The target is the exodeoxyribonuclease 7 small subunit from Negativicutes.

Target sequence: MRKTKNNPSADITFEDALLKLEIIVDDLEKGELSLEDALANFAQGVSLSQLCLEKLSSAEEQIDLILEEKQGRVTTKPLQLQEEAPC

Starting nanobody, numbered sequentially along the chain: QVQLVESGGGLVQAGGSLRLSCAASGLTSIIFYTAWFRRAPGKEREFVAAIDWLGDSTYYADSVKGRFTISRDHAKNTVSLQMNSLRPEDTAVYYCAALVRYLQSPVSHDSLYAYWGQGTRVTVSA

Predicted complex (target, then binder):
Amino acid sequence: MRKTKNNPSADITFEDALLKLEIIVDDLEKGELSLEDALANFAQGVSLSQLCLEKLSSAEEQIDLILEEKQGRVTTKPLQLQEEAPC
Amino acid sequence: QVQLVESGGGLVQAGGSLRLSCAASGLTSIIFYTAWFRRAPGKEREFVAAIDWLGDSTYYADSVKGRFTISRDHAKNTVSLQMNSLRPEDTAVYYCAALVRYLQSPVSHDSLYAYWGQGTRVTVSA
Repeated sequence: MRKTKNNPSADITFEDALLKLEIIVDDLEKGELSLEDALANFAQGVSLSQLCLEKLSSAEEQIDLILEEKQGRVTTKPLQLQEEAPC
Repeated sequence: QVQLVESGGGLVQAGGSLRLSCAASGLTSIIFYTAWFRRAPGKEREFVAAIDWLGDSTYYADSVKGRFTISRDHAKNTVSLQMNSLRPEDTAVYYCAALVRYLQSPVSHDSLYAYWGQGTRVTVSA
């Protein structure tokens, strides 16, 4: 039986998403894209940024769960990044 | 620093099918599109098909629409070209190529592709 992984863009690693985002930002900053390409790059960049934030949030939840499981008494506020997803 | 390796080429009778695979390794996270091109003896390299990194958008040359299907396996980091209803004029060396920018311009232009495999030969006998 072949396993099927849930495989939308969420299977990309945080590091892979960040590298793609860097390429997108570099192309936008060069100012050489057509309007249509710039809009497409911006939209892709937003999607990648949201994916990065999702992965950080998942990591935070895993850390909280590990601490609760090992200590049974961790009284925490959810980790709150300096900047909330989407500005 | 992307390496592309094609496989699946061979000899097949007209009307038959083949499935080509392109395995990517190295810094694969920079790939936004993967495409197949082909070069027949005495001809210029021509576009066959392309797929974006998400698998959401596919592109085909008119000569292969309805016969060829490009697909992506995210888990194996491979792109496949299923070639059905093969004809002798499909005989060529097939190349996998990677585009490392996100563009809306025609992805069929070979000059846009930074990385290329060594190619796999497909021969379709009459």

Every structure and effect described here is predicted, and none rests on a binding measurement.

## Variant 1: positions 104 and 105

Gln104→Pro and Ser105→Asn change neighbours in the binder's CDR3 loop. Gln104 lies against target Asp37 and Ala40, with a backbone hydrogen bond to Asp37, which Ser105 only grazes. With these substitutions, predicted binding improves, and the pair is carried forward as the baseline, the design to beat.

Pro104 keeps the packing without the hydrogen bond, Asn105 remains peripheral, and binder Tyr102 loses a hydrogen bond to target Gln44. These contacts do not explain the gain. Proline may stiffen the loop, but neither substitution can be credited alone.

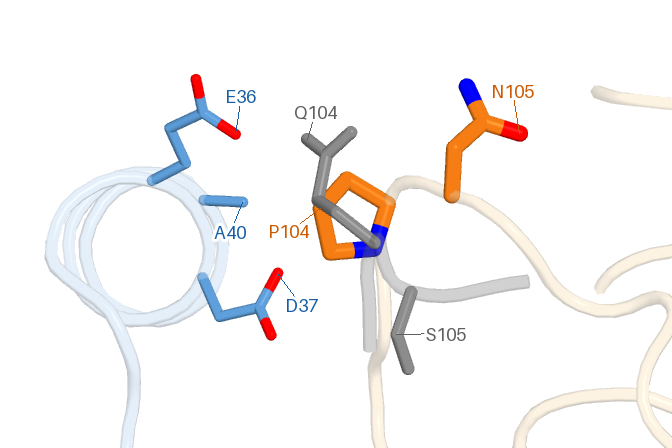
Gln104→Pro and Ser105→Asn beside target Glu36, Asp37 and Ala40, with old side chains gray, new ones orange and target residues blue. Throughout, dashed lines are the polar contacts of just the one model drawn; the text goes by what most predictions agree on, which may be fewer bonds.

## Variant 2: positions 102 and 104

Tyr102→Ser and Pro104→Tyr both fall in CDR3. Tyr102 contacts target Ile24, Ala40, Asn41 and Gln44, with a backbone hydrogen bond to Asn41, while Pro104 rests on target Asp37 and Ala40. The pair is expected to weaken binding greatly, so the baseline stays.

No reliable bound structure emerges. Losing the broad ring at 102 is a plausible cause, although tyrosine may also fit poorly at 104.

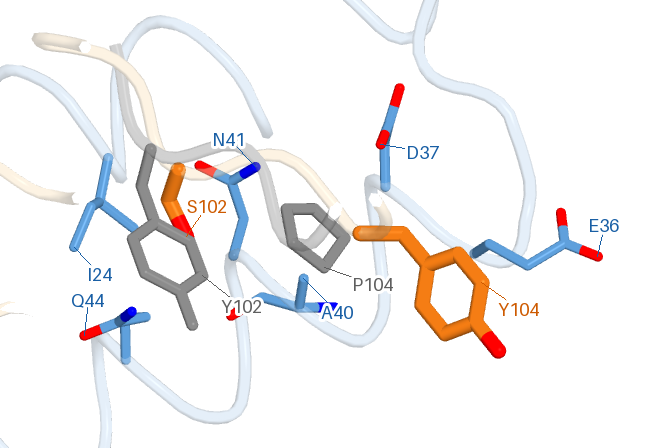
Tyr102→Ser and Pro104→Tyr with target Ile24, Asp37, Ala40, Asn41 and Gln44.

## Variant 3: positions 29 and 54

Ser29→His in CDR1 accompanies Leu54→His in CDR2. Ser29 touches and hydrogen-bonds to target Asp16 and has a backbone hydrogen bond to target Lys20. Leu54 meets target Pro8 and Ser9. Where both substitutions are made, modelled affinity falls steeply, and neither is kept.

The binder cannot be placed with confidence. Histidine might crowd position 29 or be too polar for 54, and the two effects cannot be separated.

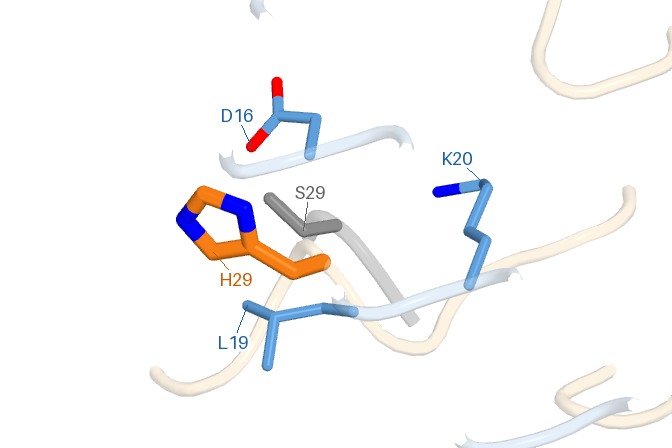
Ser29→His near target Asp16, Leu19 and Lys20.

## Variant 4: position 32

Phe32→Leu replaces a CDR1 ring that sits against Lys20, Ile23 and Ile24 on a target helix. So changed, the binder is predicted to bind much less readily, and Phe32 stays.

The bound arrangement is too uncertain to read contacts from. Leucine is also hydrophobic, so the loss suggests that this patch needs the size or flat shape of the ring.

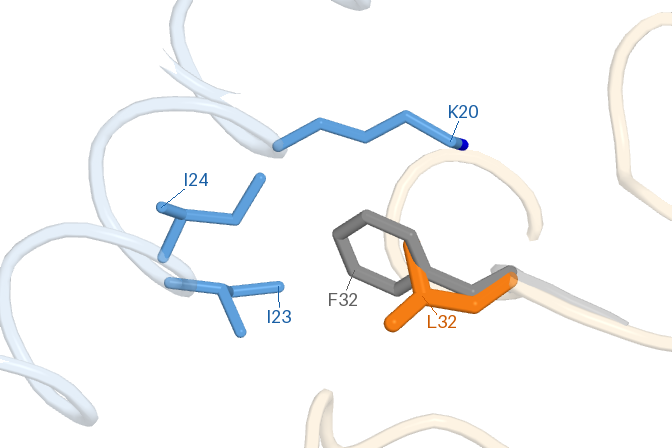
Phe32→Leu laid onto the baseline's pose, with target Lys20, Ile23 and Ile24.

## Variant 5: position 106

Pro106→Leu alters a CDR3 residue with no consistent target contact. One would expect this variant to bind more tightly than the baseline, and it becomes the new baseline.

Leu106 merely brushes target Asp37, which hardly accounts for the gain. Proline restricts backbone angles, so removing it here may let the loop settle more comfortably.

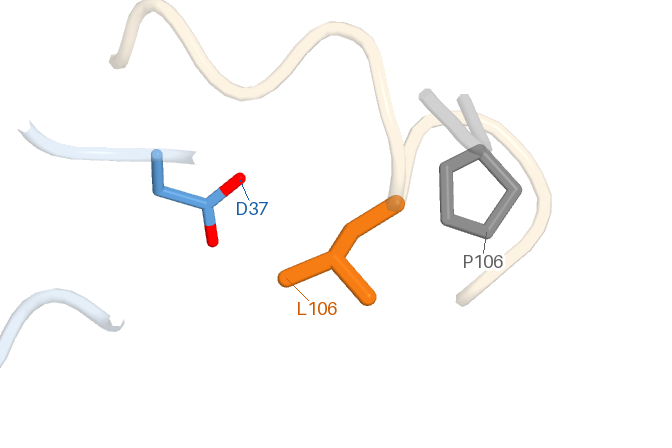
Pro106→Leu near target Asp37.

## Variant 6: position 101

Arg101→Asn replaces the CDR3 residue that forms a salt bridge with target Asp27. The computed affinity trails that of the baseline, so arginine remains.

Asn101 still hydrogen-bonds to Asp27, and binder Leu54 loses touch with target Pro8. A neutral amide probably cannot replace the attraction between opposite charges.

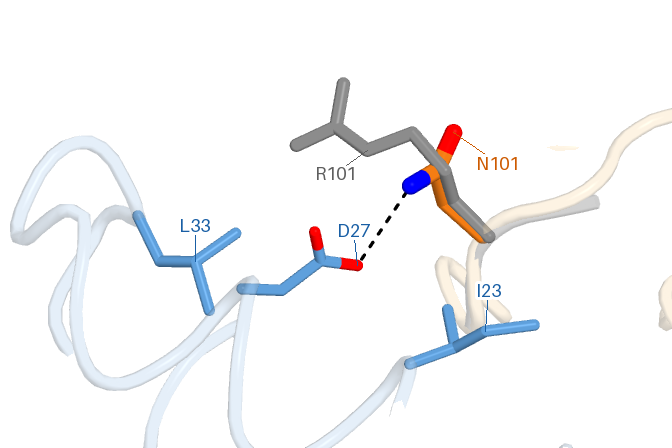
Arg101→Asn with target Ile23, Asp27 and Leu33.

## Variant 7: position 112

Leu112→Glu puts a negative charge at a CDR3 position with no lasting target contact. Predicted binding is essentially unaffected, and the substitution is not adopted.

Glu112 likewise stays clear of the target. Binder Leu54 loses its packing with target Pro8 and Ser9, which suggests that those contacts contribute little.

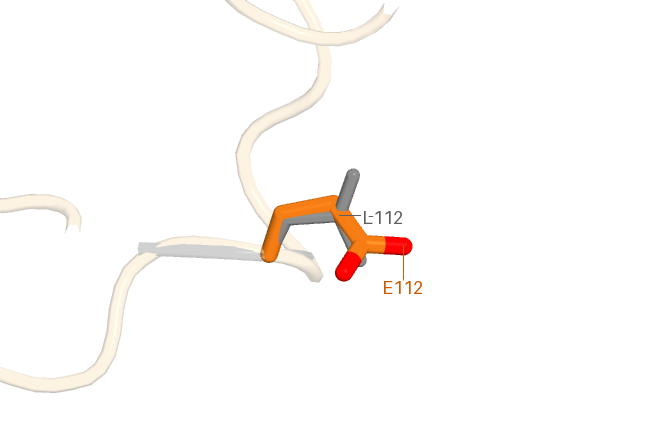
Leu112→Glu, with no target residue close enough to draw.

## Variant 8: position 31

Ile31→Asp changes a CDR1 residue linked to target Lys20 by a backbone hydrogen bond. The substitution is expected to weaken binding and is set aside.

Asp31 keeps that bond and adds a salt bridge to Lys20. However, binder Leu27 and Ile30 both lose contact with target Leu19, and binder Leu54 with target Ser9. The new charge pair may be worth less than the hydrophobic packing it disturbs.

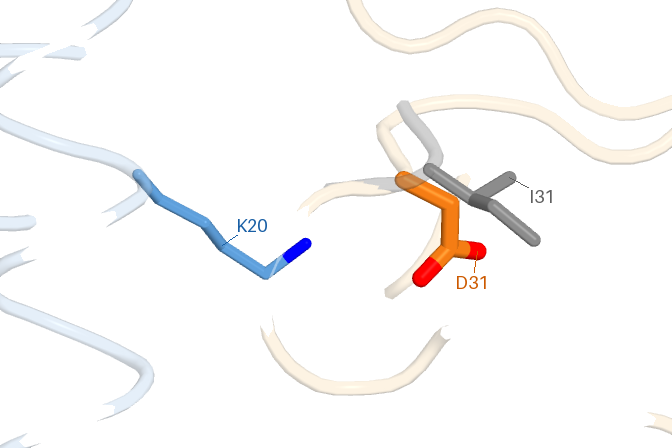
Ile31→Asp beside target Lys20.

## Variant 9: positions 31 and 53

Ile31→Val in CDR1 comes with Trp53→Met in CDR2. Ile31 makes its backbone bond to target Lys20, while Trp53 lies against target Ile12, Lys20 and Leu48. Where this pair is introduced, predicted affinity drops sharply, so the baseline stands.

There is no dependable pose to inspect. Removing the large indole ring is the more drastic change and the likelier cause, but valine is not tested alone.

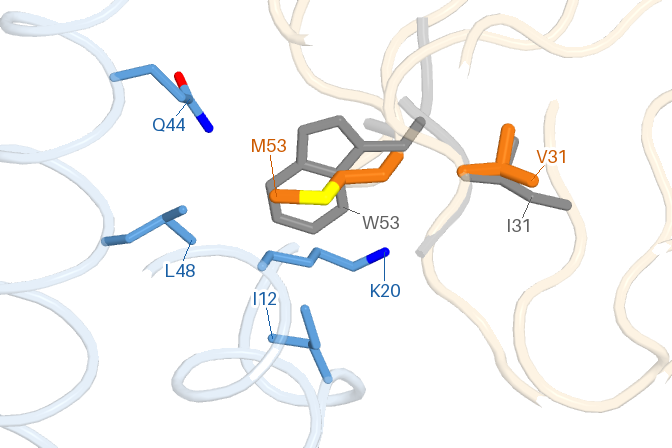
Trp53→Met and Ile31→Val with target Ile12, Lys20, Gln44 and Leu48.

## Variant 10: positions 29 and 54

Ser29→Ala removes the CDR1 hydroxyl that bonds to target Asp16, and Leu54→Met changes the CDR2 side chain beside target Pro8 and Ser9. Carrying both, the binder is predicted to bind about as before, and neither is retained.

Ala29 preserves the packing on Asp16 and the backbone bond to target Lys20, while Met54 touches only Ser9. The hydroxyl appears dispensable. Unlike the histidines, these replacements keep 29 small and 54 nonpolar, which may explain the tolerance.

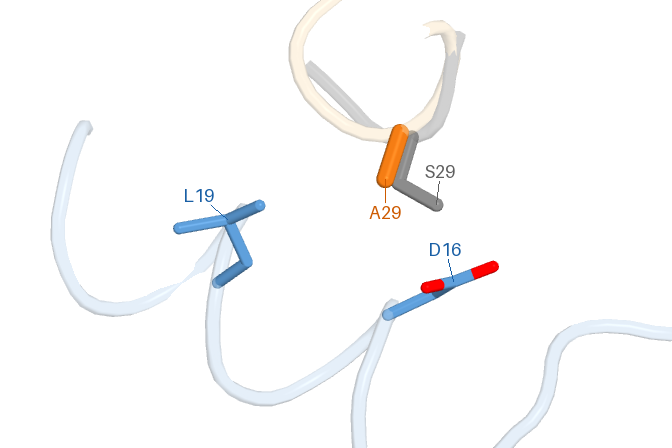
Ser29→Ala near target Asp16 and Leu19.

## Variant 11: position 109

His109→Gln affects a CDR3 residue that does not steadily engage the target. One would expect this variant to bind about as tightly as the baseline, which stays in place.

Gln109 finds no regular partner on the target either, consistent with a position outside the interface.

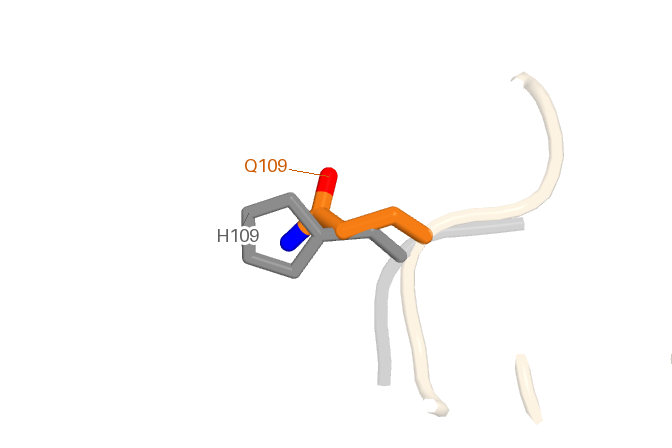
His109→Gln, with no target residue within drawing range.

## Variant 12: position 102

Tyr102→Phe takes the hydroxyl off the CDR3 ring that contacts target Ile24, Ala40, Asn41 and Gln44. The modelled affinity roughly equals that of the baseline, and tyrosine is retained.

Phe102 keeps all of that packing and the backbone bond to Asn41, though binder Leu54 parts from target Ser9. The ring seems to supply most of this position's value.

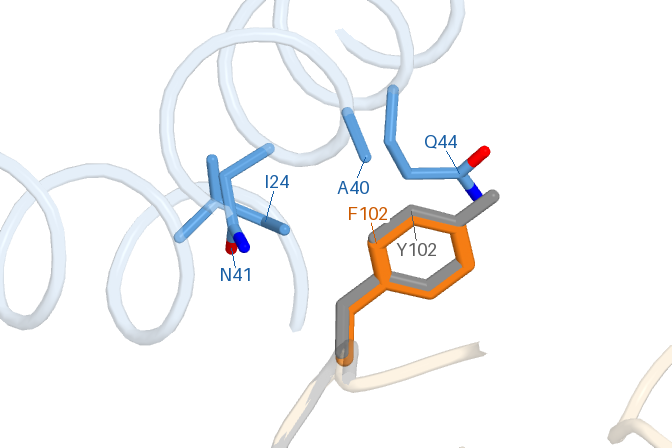
Tyr102→Phe among target Ile24, Ala40, Asn41 and Gln44.

## Variant 13: position 103

Leu103→Tyr enlarges a CDR3 residue that only skims target Leu33 and Asp37. With this substitution, predicted binding suffers, and leucine stays.

Tyr103 packs against both residues, but binder Leu27 loses target Leu19 and binder Leu54 loses target Pro8. Accommodating the ring may shift the binder, so a closer local fit need not help the whole interface.

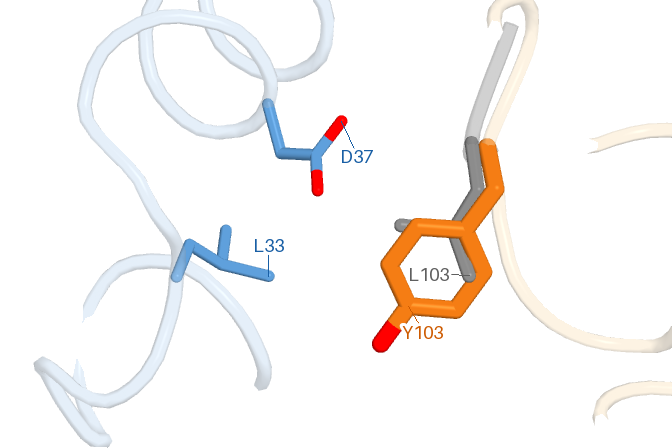
Leu103→Tyr beside target Leu33 and Asp37.

## Variant 14: position 32

Phe32→Met puts a flexible chain in place of the CDR1 ring on target Lys20, Ile23 and Ile24. It is expected to weaken binding and is not carried forward.

Met32 reaches the same residues, while binder Leu54 loses target Pro8. Methionine probably covers the patch less fully than a rigid ring and gives up more freedom on binding.

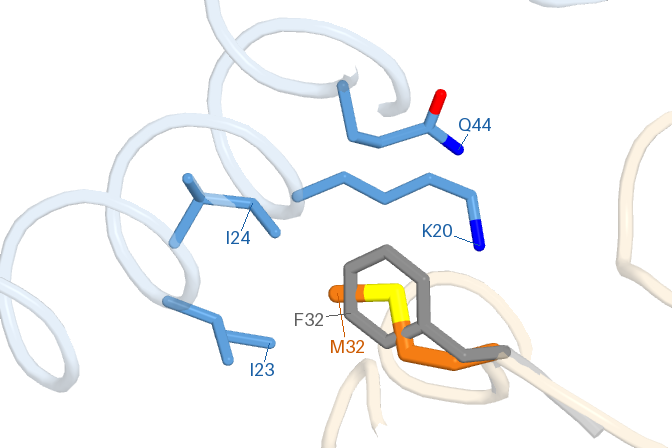
Phe32→Met with target Lys20, Ile23, Ile24 and Gln44.

## Variant 15: position 102

Tyr102→Thr places a small polar residue where the CDR3 ring meets target Ile24, Ala40, Asn41 and Gln44. Where this substitution is made, computed affinity plunges, so Tyr102 remains.

No trustworthy placement is found. Since phenylalanine is tolerated, the missing ring is the likely reason, which also fits the earlier pair containing Ser102.

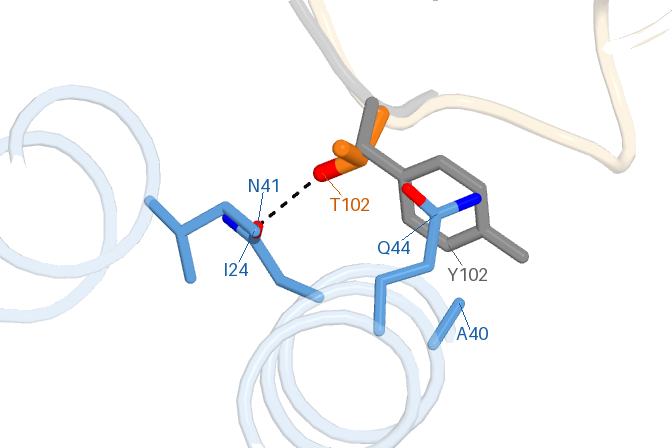
Tyr102→Thr among target Ile24, Ala40, Asn41 and Gln44.

## Variant 16: position 32

Phe32→Leu is now made on the baseline containing Leu106, where the CDR1 ring still rests on target Lys20, Ile23 and Ile24. The resulting binder is predicted to bind far less readily and is dropped.

Leu32 touches only Lys20. Binder Leu27 loses target Leu19, binder Leu54 loses target Pro8, and binder Ile31 loses its backbone bond to Lys20, although binder Tyr102 gains a hydrogen bond to target Gln44. Leucine apparently cannot reach the target's isoleucines as the longer methionine can, which may explain its larger penalty.

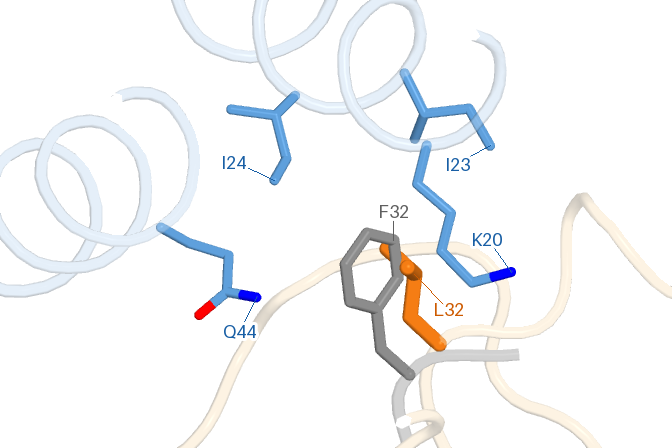
Phe32→Leu with target Lys20, Ile23, Ile24 and Gln44.

## Variant 17: position 101

Arg101→Ser shortens and neutralizes the CDR3 salt-bridge partner of target Asp27. One would expect this variant to bind more weakly than the baseline, so arginine is kept.

Ser101 scarcely reaches Asp27, and binder Leu54 again loses target Pro8. Together with the asparagine variant, this points to a need for positive charge, length or both.

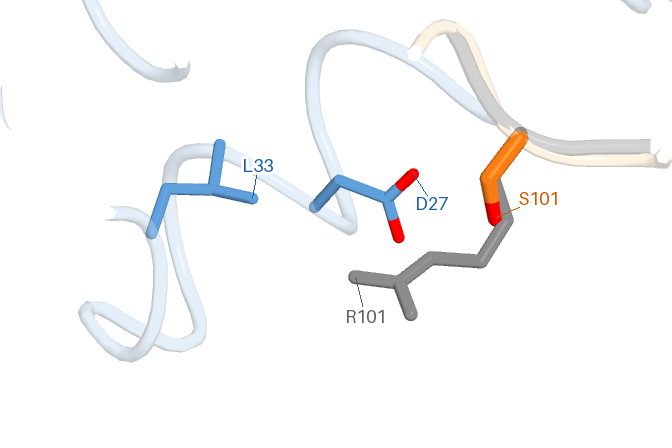
Arg101→Ser near target Asp27 and Leu33.

## Variant 18: position 55

Gly55→Ser adds a side chain at a CDR2 position with no stable target contact. The predicted affinity exceeds that of the baseline, and the substitution is kept.

Ser55 lies against Asn6 in a target loop. Binder Leu54 gains contact with target Lys20 and Gln44, while binder Trp53 leaves target Ile12 and Lys20. At target Leu19, binder Ser29 takes over from Leu27. The benefit may come as much from this repacking as from the serine's own contact.

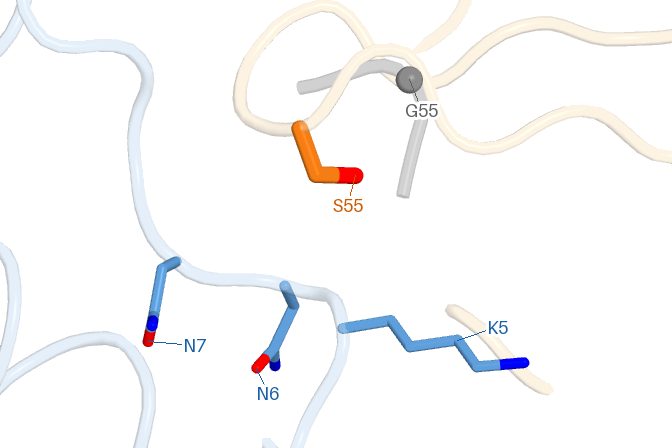
Gly55→Ser beside target Lys5, Asn6 and Asn7.

## The resulting design

The best design overall carries Gly55→Ser, Gln104→Pro, Ser105→Asn and Pro106→Leu. It is predicted to bind far better than the starting nanobody, with a confidently modelled interface.

Final sequence: QVQLVESGGGLVQAGGSLRLSCAASGLTSIIFYTAWFRRAPGKEREFVAAIDWLSDSTYYADSVKGRFTISRDHAKNTVSLQMNSLRPEDTAVYYCAALVRYLPNLVSHDSLYAYWGQGTRVTVSA

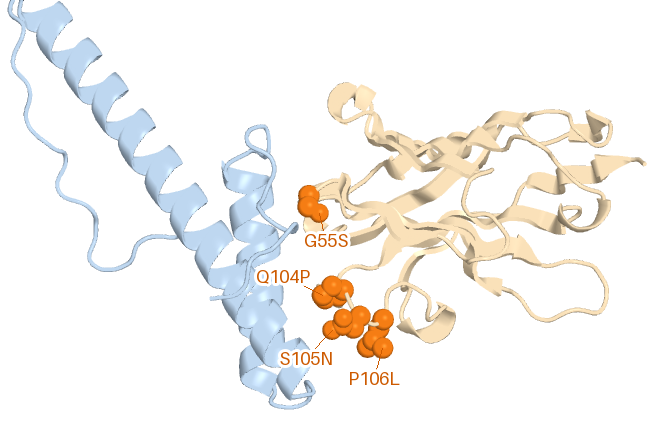
The whole final complex, with the target pale blue, the binder pale orange and side chains that differ from the start as orange spheres.

## What this target wants from a binder

The predictions favor aromatic rings against the target's helices, supported by a salt bridge. Binder position 32 does best with phenylalanine over target Lys20, Ile23 and Ile24. Position 102 accepts tyrosine or phenylalanine against target Ile24, Ala40, Asn41 and Gln44, and position 101 prefers arginine opposite target Asp27.

Around these anchors, they favor a CDR1 that keeps its backbone bonds from positions 29 and 31 to target Lys20, probably with a small residue at 29. In CDR2, serine at 55 beside a nonpolar residue at 54 fares well. The role of binder Trp53 is uncertain, since it is replaced only in a pair and has no steady contact in the final complex. In CDR3, Pro104 with Asn105, and Leu106, are preferred, perhaps for loop shape. The final model also has hydrogen bonds from binder Asn105 to target Glu36 and from binder framework residue His74 to target Asp11.

The predictions argue against nonaromatic residues at 32 or 102, short neutral ones at 101, aspartate at 31, tyrosine at 103, and histidines at 29 and 54 together. Binder positions 109 and 112 tolerate the substitutions tried but gain nothing from them.